User: The target is the Water stress and hypersensitive response domain-containing protein from Gammaproteobacteria.

Target sequence: MDLDHADPSSSQPPVRPRLRDRLRDRGIGLVRRFIKTPDISITDLKLRQMSLMEQRGALSIRLHNPNRIALGVRAFRYRVEMSGQRFAKGQAEEPFRIPARDATTFDVDVRLSMLKLAGSLVSALLAPRPTLQYRITGEIELALPWLPPIPFSHTGQVDLERLGERR

Starting minibinder: MPDPDFSGDPEDDRFMLEFRRATRAARRAYRANGADDDLRELYAMLRRDYRETLDELEDLDDDEAAVYRAFYEGELAEIEAE

Backbone model:
Amino acid sequence: MDLDHADPSSSQPPVRPRLRDRLRDRGIGLVRRFIKTPDISITDLKLRQMSLMEQRGALSIRLHNPNRIALGVRAFRYRVEMSGQRFAKGQAEEPFRIPARDATTFDVDVRLSMLKLAGSLVSALLAPRPTLQYRITGEIELALPWLPPIPFSHTGQVDLERLGERR
Amino acid sequence: MPDPDFSGDPEDDRFMLEFRRATRAARRAYRANGADDDLRELYAMLRRDYRETLDELEDLDDDEAAVYRAFYEGELAEIEAE
């Protein structure tokens, strides 16, 4: 039987992908073997207590380019979880470049309502010297428009620095 | 900046132009940074890929295959001239 579908009157193409699609996929695969994905991590978290139930601050996200050539980035989108709870999300506002074997850092504004946090995260934030487990996920689009977005997922730890100790 | 040797299919032309741009930019960047071993490896990878692709295209005799054959022949010839 030479039918993959139940319609014998169909002029369906062969099961094989079209030539253009095969060559595009091959070219994408070639570039991916050649261009390594940036390493993404959270390097700093600073919070200031604004009231009994509100904290604000900044989260620092580091992107490291392990390649020996500079990388152009068209888009960078991320989601951050702390102790399994959604903590922050966003995207780079403009395209940027990461120099060869170098890194760039984004500071992201963070606002927390203690009433909305899971108890485990509340306990961690109130510890004397808290260290938080994080997961950062998202996508990077390189300055190669035909290359699909590259997903990333990374887990790690970040120390919390409290600002404004009198409050 | 369409290449006159490209087909009239905008999607194919966009892929070929961007692929050419990306691979040529990478070669220039490695050369400018003095990364001779990385550059040699890149050339070997490109040369192998282009030759294998041309071998696959050899058995096809439609107009689409002819466009891609001309493209890869041109890119291979440029690499070998360097």

Expert: Every structure and binding outcome here comes from prediction, and none is measured.

User: What does M45P+D49S+Y72W do to the binder?

Expert: This mutant is predicted to bind worse, so the starting design remains the template. Binder M45 lies against target L30 and F34, D49 against target R26 and L30, and Y72 grazes target L23. The mutant cannot be placed reliably. Proline may disrupt the binder's second helix, but the three effects cannot be separated.

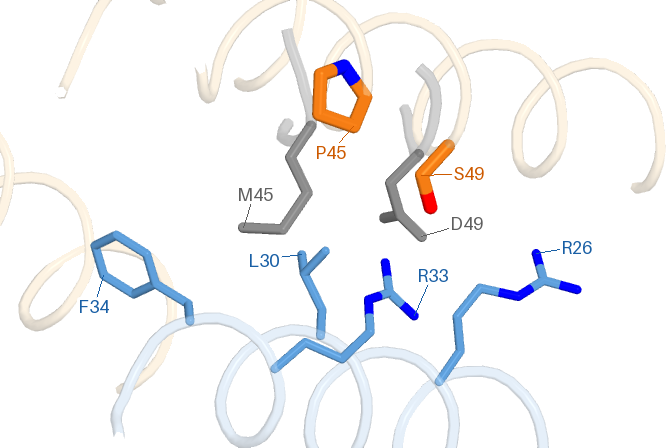
D49S and M45P overlaid on the template's pose near target R26, L30, R33 and F34, with old side chains gray, new ones orange and target residues blue. Dashes in these pictures mark polar contacts in a single prediction; only those that persist from model to model count as bonds in the text.

User: What about F15L?

Expert: It is computed to be unfavorable. F15, in the binder's first helix, touches target L23, R24 and W146, and with leucine the binding position becomes uncertain. This template may depend on the ring's broader surface.

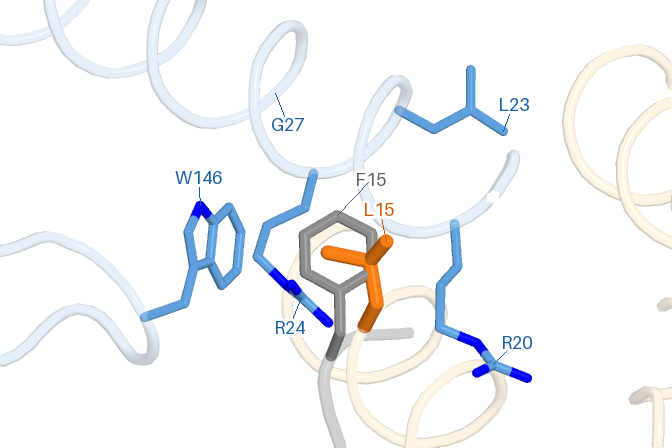
F15L beside target R20, L23, R24, G27 and W146.

User: How does A26E+E56A+E64Q fare?

Expert: Predicted affinity is lower, and no dependable complex emerges. A26E puts a charge where the binder meets hydrophobic target F34. The other mutations remove acids that form salt bridges, binder E56 with target R22 and R26, and binder E64 with target R20. Any of these could be costly.

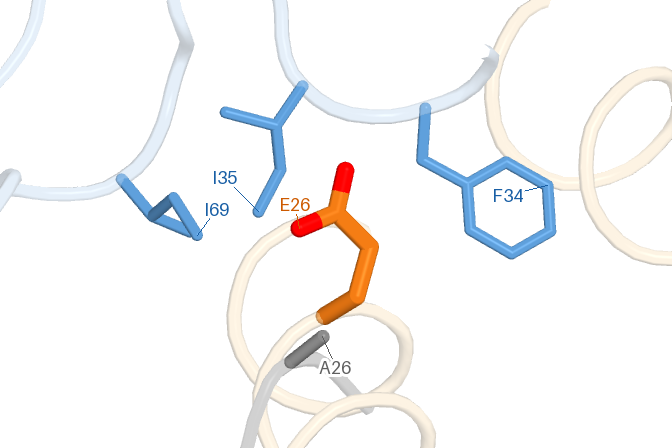
A26E near target F34, I35 and I69.

User: And F19Y+L46V+E64D?

Expert: Predicted binding is about the same, and the template stays. Binder Y19 keeps the old ring's contacts with target G27 and W146 while trading L30 for V31. The shorter V46 and D64 only brush target L30 and L19, respectively, and the salt bridge from binder position 64 disappears. A new one between binder D12 and target R24 may help offset that.

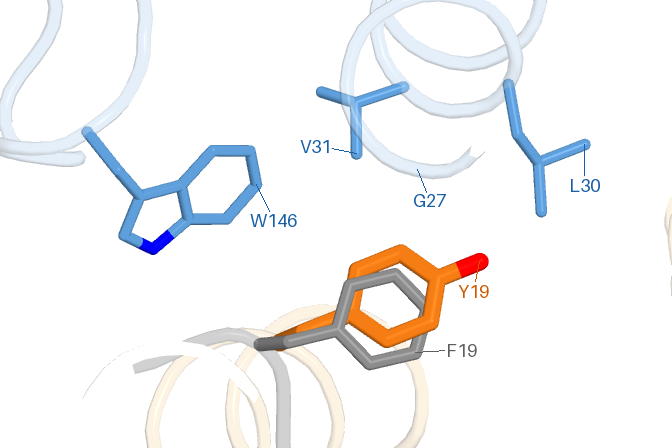
F19Y among target G27, L30, V31 and W146.

User: What happens with D9K+E18N+L42Q?

Expert: It is a better predicted binder and becomes the template. The binder's loop residue 9 loses its salt bridge with target R20, as does E11 with target R24. Binder N18 still touches target W146 but lacks the old hydrogen bond, and Q42 meets target F34 as leucine did. Binder A22 gains contact with W146. With so much lost, the contacts do not explain the improvement, and no single mutation can take the credit.

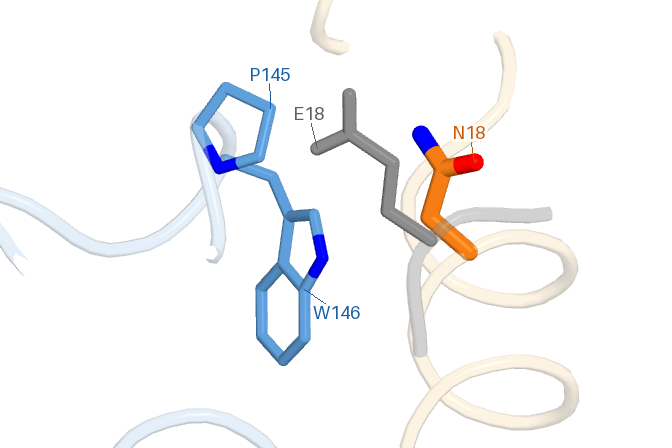
E18N next to target P145 and W146.

User: What is the effect of F19L?

Expert: It is predicted to diminish binding sharply. Binder F19 covers target G27, L30 and V31, whereas the leucine mutant finds no convincing position. Glycine leaves a shallow hollow on the target helix, which an aromatic ring probably fills better. That fits the earlier tolerance of tyrosine.

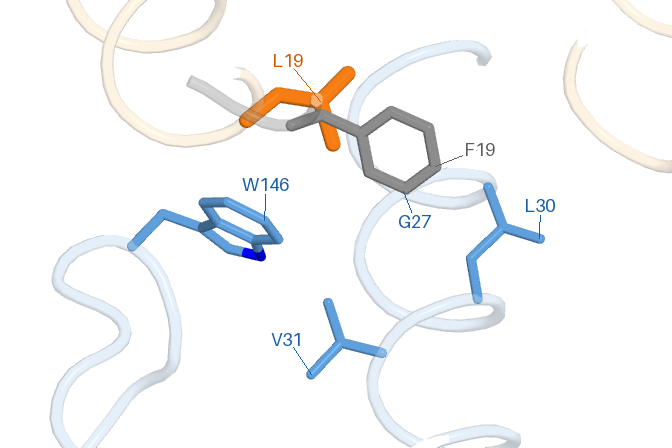
F19L facing target G27, L30, V31 and W146.

User: And M45S?

Expert: Predicted affinity is much lower. In this template binder M45 spans target L30, R33 and F34, and with serine the arrangement is unresolved. A short polar side chain presumably cannot cover that largely hydrophobic surface.

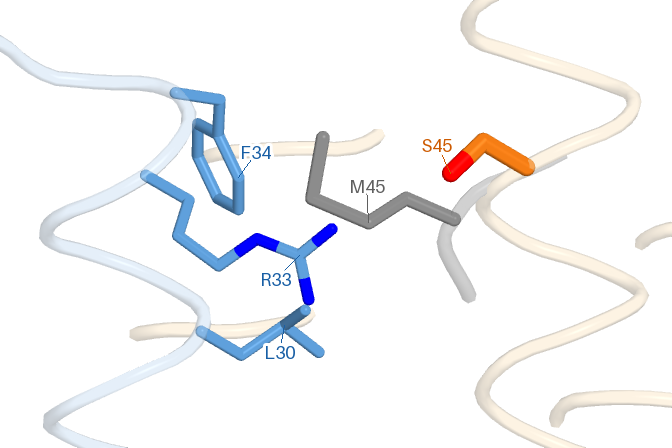
M45S overlaid on the template's pose beside target L30, R33 and F34.

User: What does A26I do?

Expert: It is predicted to boost binding and is carried forward. Alanine at this first-helix position touches only target F34, while isoleucine also reaches I35 and L144. Nearby contacts rearrange: binder A22 meets target V31, and binder N33 swaps a hydrogen bond to the backbone of target R68 for contact with I69. The likely gain is fuller filling of a hydrophobic space.

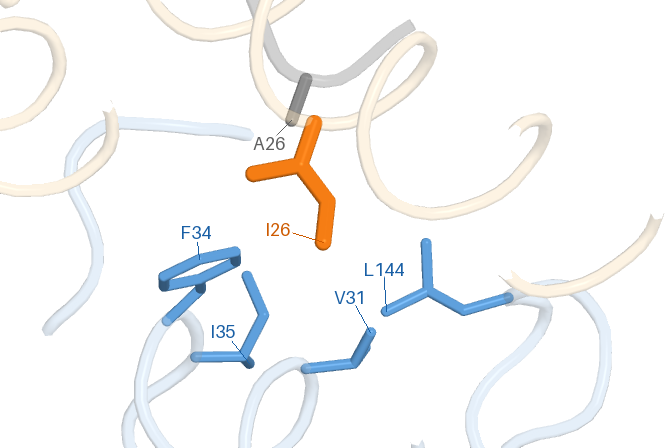
A26I among target V31, F34, I35 and L144.

User: How about A22F?

Expert: Predicted affinity is essentially unchanged, so the template keeps alanine. Binder A22 touches target V31 and P145, while phenylalanine reaches V31, F34, I35, I69 and L144. However, binder I26 loses target I35, and binder F19 loses target W146. The ring seems to compete with its neighbors for the same surface.

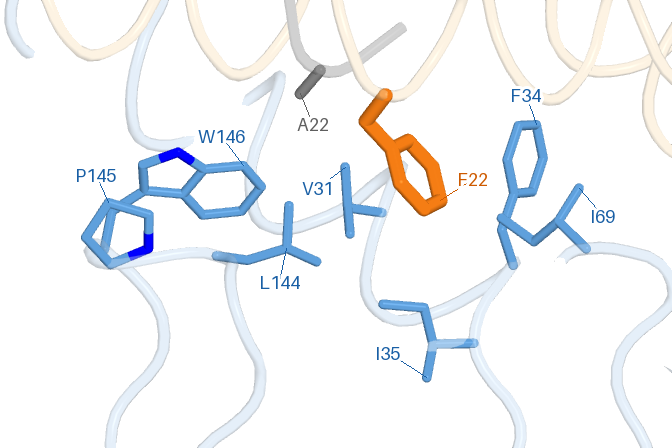
A22F with target V31, F34, I35, I69, L144, P145 and W146.

User: What comes of F19I+E56V+Y68E?

Expert: The mutant is a poorer predicted binder. It sits differently, with binder I19 against target L23, R26 and G27, away from the L30, V31 and W146 that phenylalanine covers. Binder V56 loses the salt bridge with target R26. In the third helix, binder E68 keeps target L19 and pairs with R22, but gives up the tyrosine's contacts with R20 and L23. The new salt bridge apparently cannot repay these losses.

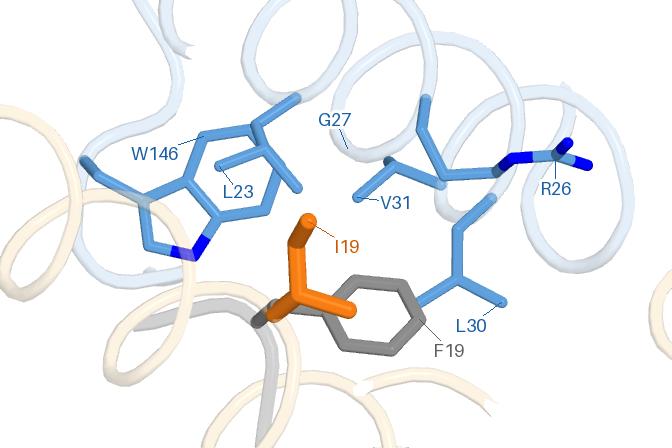
F19I near target L23, R26, G27, L30, V31 and W146.

User: And M45Y?

Expert: It is computed to be unfavorable. Tyrosine touches the same target residues as methionine, L30, R33 and F34, and binder D49 and E52 even gain salt bridges with target R26. The contacts leave the drop unexplained, though flexible methionine may fit more comfortably than a rigid ring.

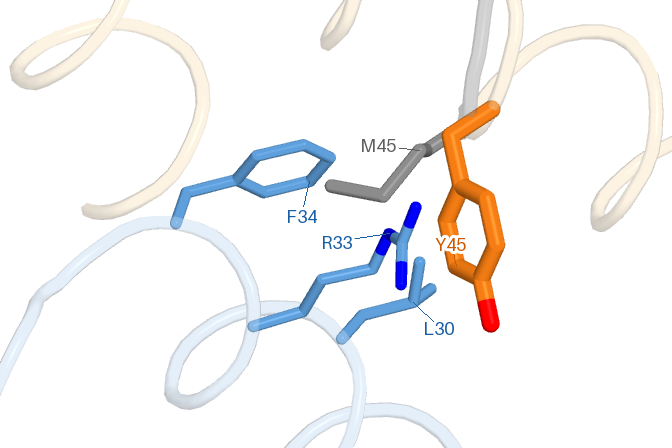
M45Y against target L30, R33 and F34.

User: What about F15L+D49Y+Y68F?

Expert: This mutant is predicted to bind better and becomes the template. Binder L15 retains target L23 and R24, exchanging W146 for R20. Where aspartate touches only target L30, Y49 adds R26 and a hydrogen bond to the backbone of G27. Binder F68 keeps target L19, R20 and L23, and binder Y30 gains a hydrogen bond to target N67. Y49 is a plausible contributor, but nothing isolates it. F15L alone is unfavorable in the starting design, so its effect may depend on context or be outweighed here.

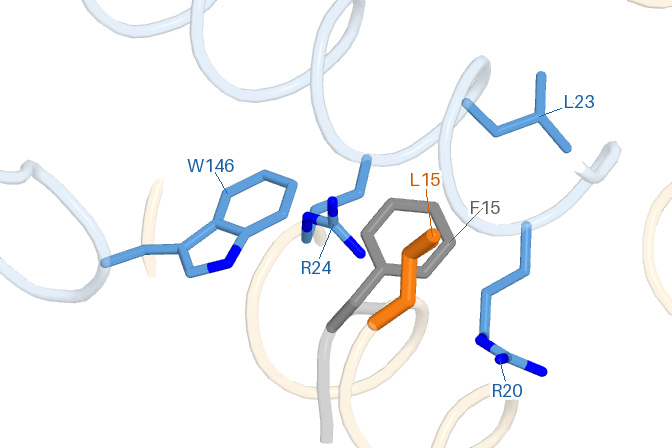
F15L alongside target R20, L23, R24 and W146.

User: How does Y50L+L60E+Y72V turn out?

Expert: Predicted affinity falls steeply. Binder L60, in a loop, rests on target L19, a contact that glutamate loses. Binder V72 only skims target L23, which the tyrosine lies against. Position 50 has no lasting target contact either way, though it could affect the binder's fold. The binder also shifts, bringing its K9 near the like-charged target R20. Weaker cover of the two target leucines is a likely factor.

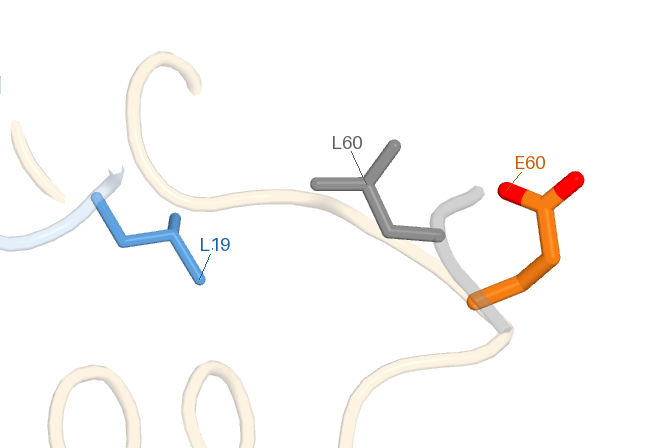
L60E near target L19.

User: And E56D+L57F+L60V?

Expert: It is predicted to bind much worse, with no trustworthy placement. In the template, binder E56 pairs with target R22 and R26, while L57 and L60 both touch target L19. Aspartate may fall short of the arginines, and reshaping both leucines may spoil the fit around L19.

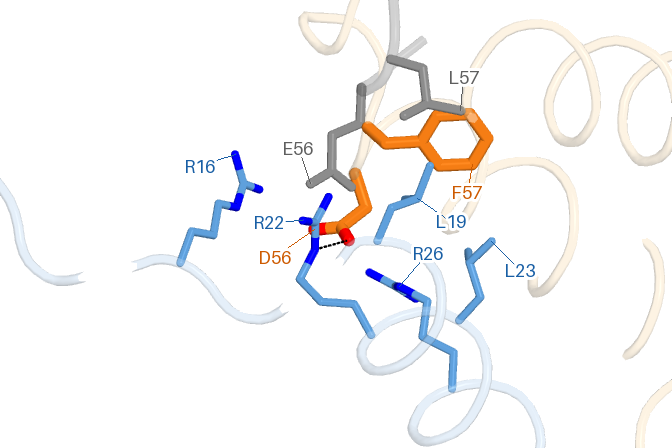
E56D and L57F near target R16, L19, R22, L23 and R26.

User: What does E11M+A22I+E56L do?

Expert: The combination is computed to be strongly unfavorable. Binder M11 touches target R20 as glutamate does. Binder I22 keeps target P145 and gains L144 but loses V31 and W146. Binder L56 touches target R26, yet both of the glutamate's salt bridges are gone, with only partial replacement by binder E52 pairing with R26. Since phenylalanine is tolerated at binder position 22, bulk alone is an unlikely explanation. Isoleucine's branching or the lost charge may matter more.

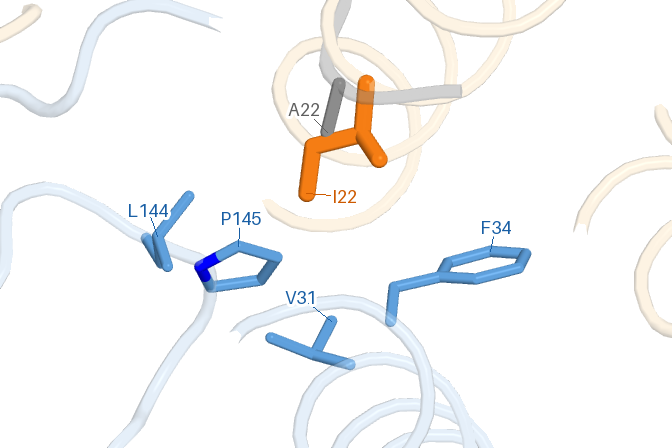
A22I near target V31, F34, L144 and P145, with the template overlaid on the mutant's pose.

User: What about K9R+A29K+D38E?

Expert: It is a far poorer predicted binder, and its position on the target is uncertain. In the template, binder K9 has no persistent contact, D38 grazes target R68, and A29 sits against target I69. Lysine at position 29 may crowd that hydrophobic spot and add positive charge near R68, though the cause is not isolated.

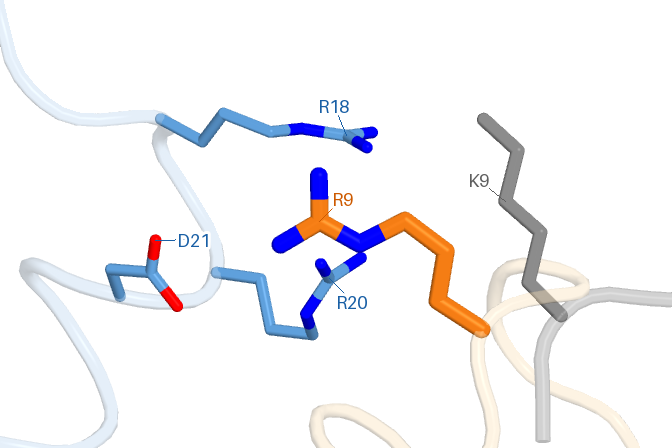
K9R overlaid on the template's pose near target R18, R20 and D21.

User: And I26V+R48Q+F68Q?

Expert: These mutations are predicted to diminish binding greatly, leaving no credible complex. Binder I26 contacts target F34 and I35, binder F68 covers target L19, R20 and L23, and binder R48 makes no consistent contact. A smaller valine and a polar glutamine probably weaken both ends of the hydrophobic interface together.

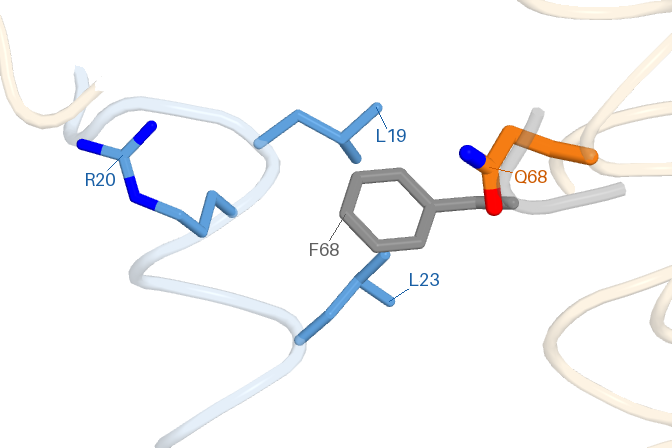
F68Q overlaid on the template's pose beside target L19, R20 and L23.

User: Which design is best overall?

Expert: The template carrying D9K+F15L+E18N+A26I+L42Q+D49Y+Y68F. It is predicted to bind far better than the starting design, and its modelled interface is confident.

Final sequence: MPDPDFSGKPEDDRLMLNFRRATRAIRRAYRANGADDDLREQYAMLRRYYRETLDELEDLDDDEAAVFRAFYEGELAEIEAE

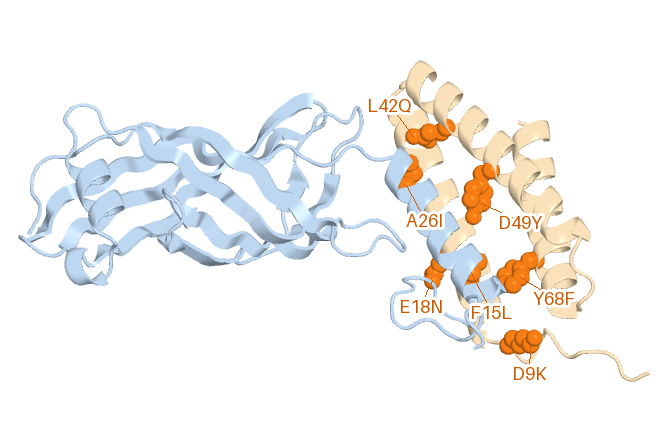
The final complex, with the target pale blue, the binder pale orange and side chains that differ from the start as orange spheres.

User: What does this target want from a binder?

Expert: The predictions favor hydrophobic cover along the target's helical face, from L19 and L23 through G27, L30 and V31 to F34, extending to loop residues I35, I69, P145 and W146. Single mutations give the clearest lessons. Binder position 19 favors an aromatic ring over leucine, position 26 favors isoleucine over alanine, and position 45 favors methionine over serine or tyrosine. Position 22 accepts phenylalanine, but alanine does about as well.

Evidence from combined mutations is less certain. It favors tyrosine at binder position 49 near target G27, an aromatic at binder position 68 and leucines at 57 and 60 around target L19, and a small residue at 29. Glutamate at binder position 56 suits target R22 and R26, while binder D12 and E64 pair with target R20.

The predictions argue against putting polar or charged side chains on the main hydrophobic contacts, removing the ring at binder position 19, or assuming that extra bulk or another salt bridge will improve the fit.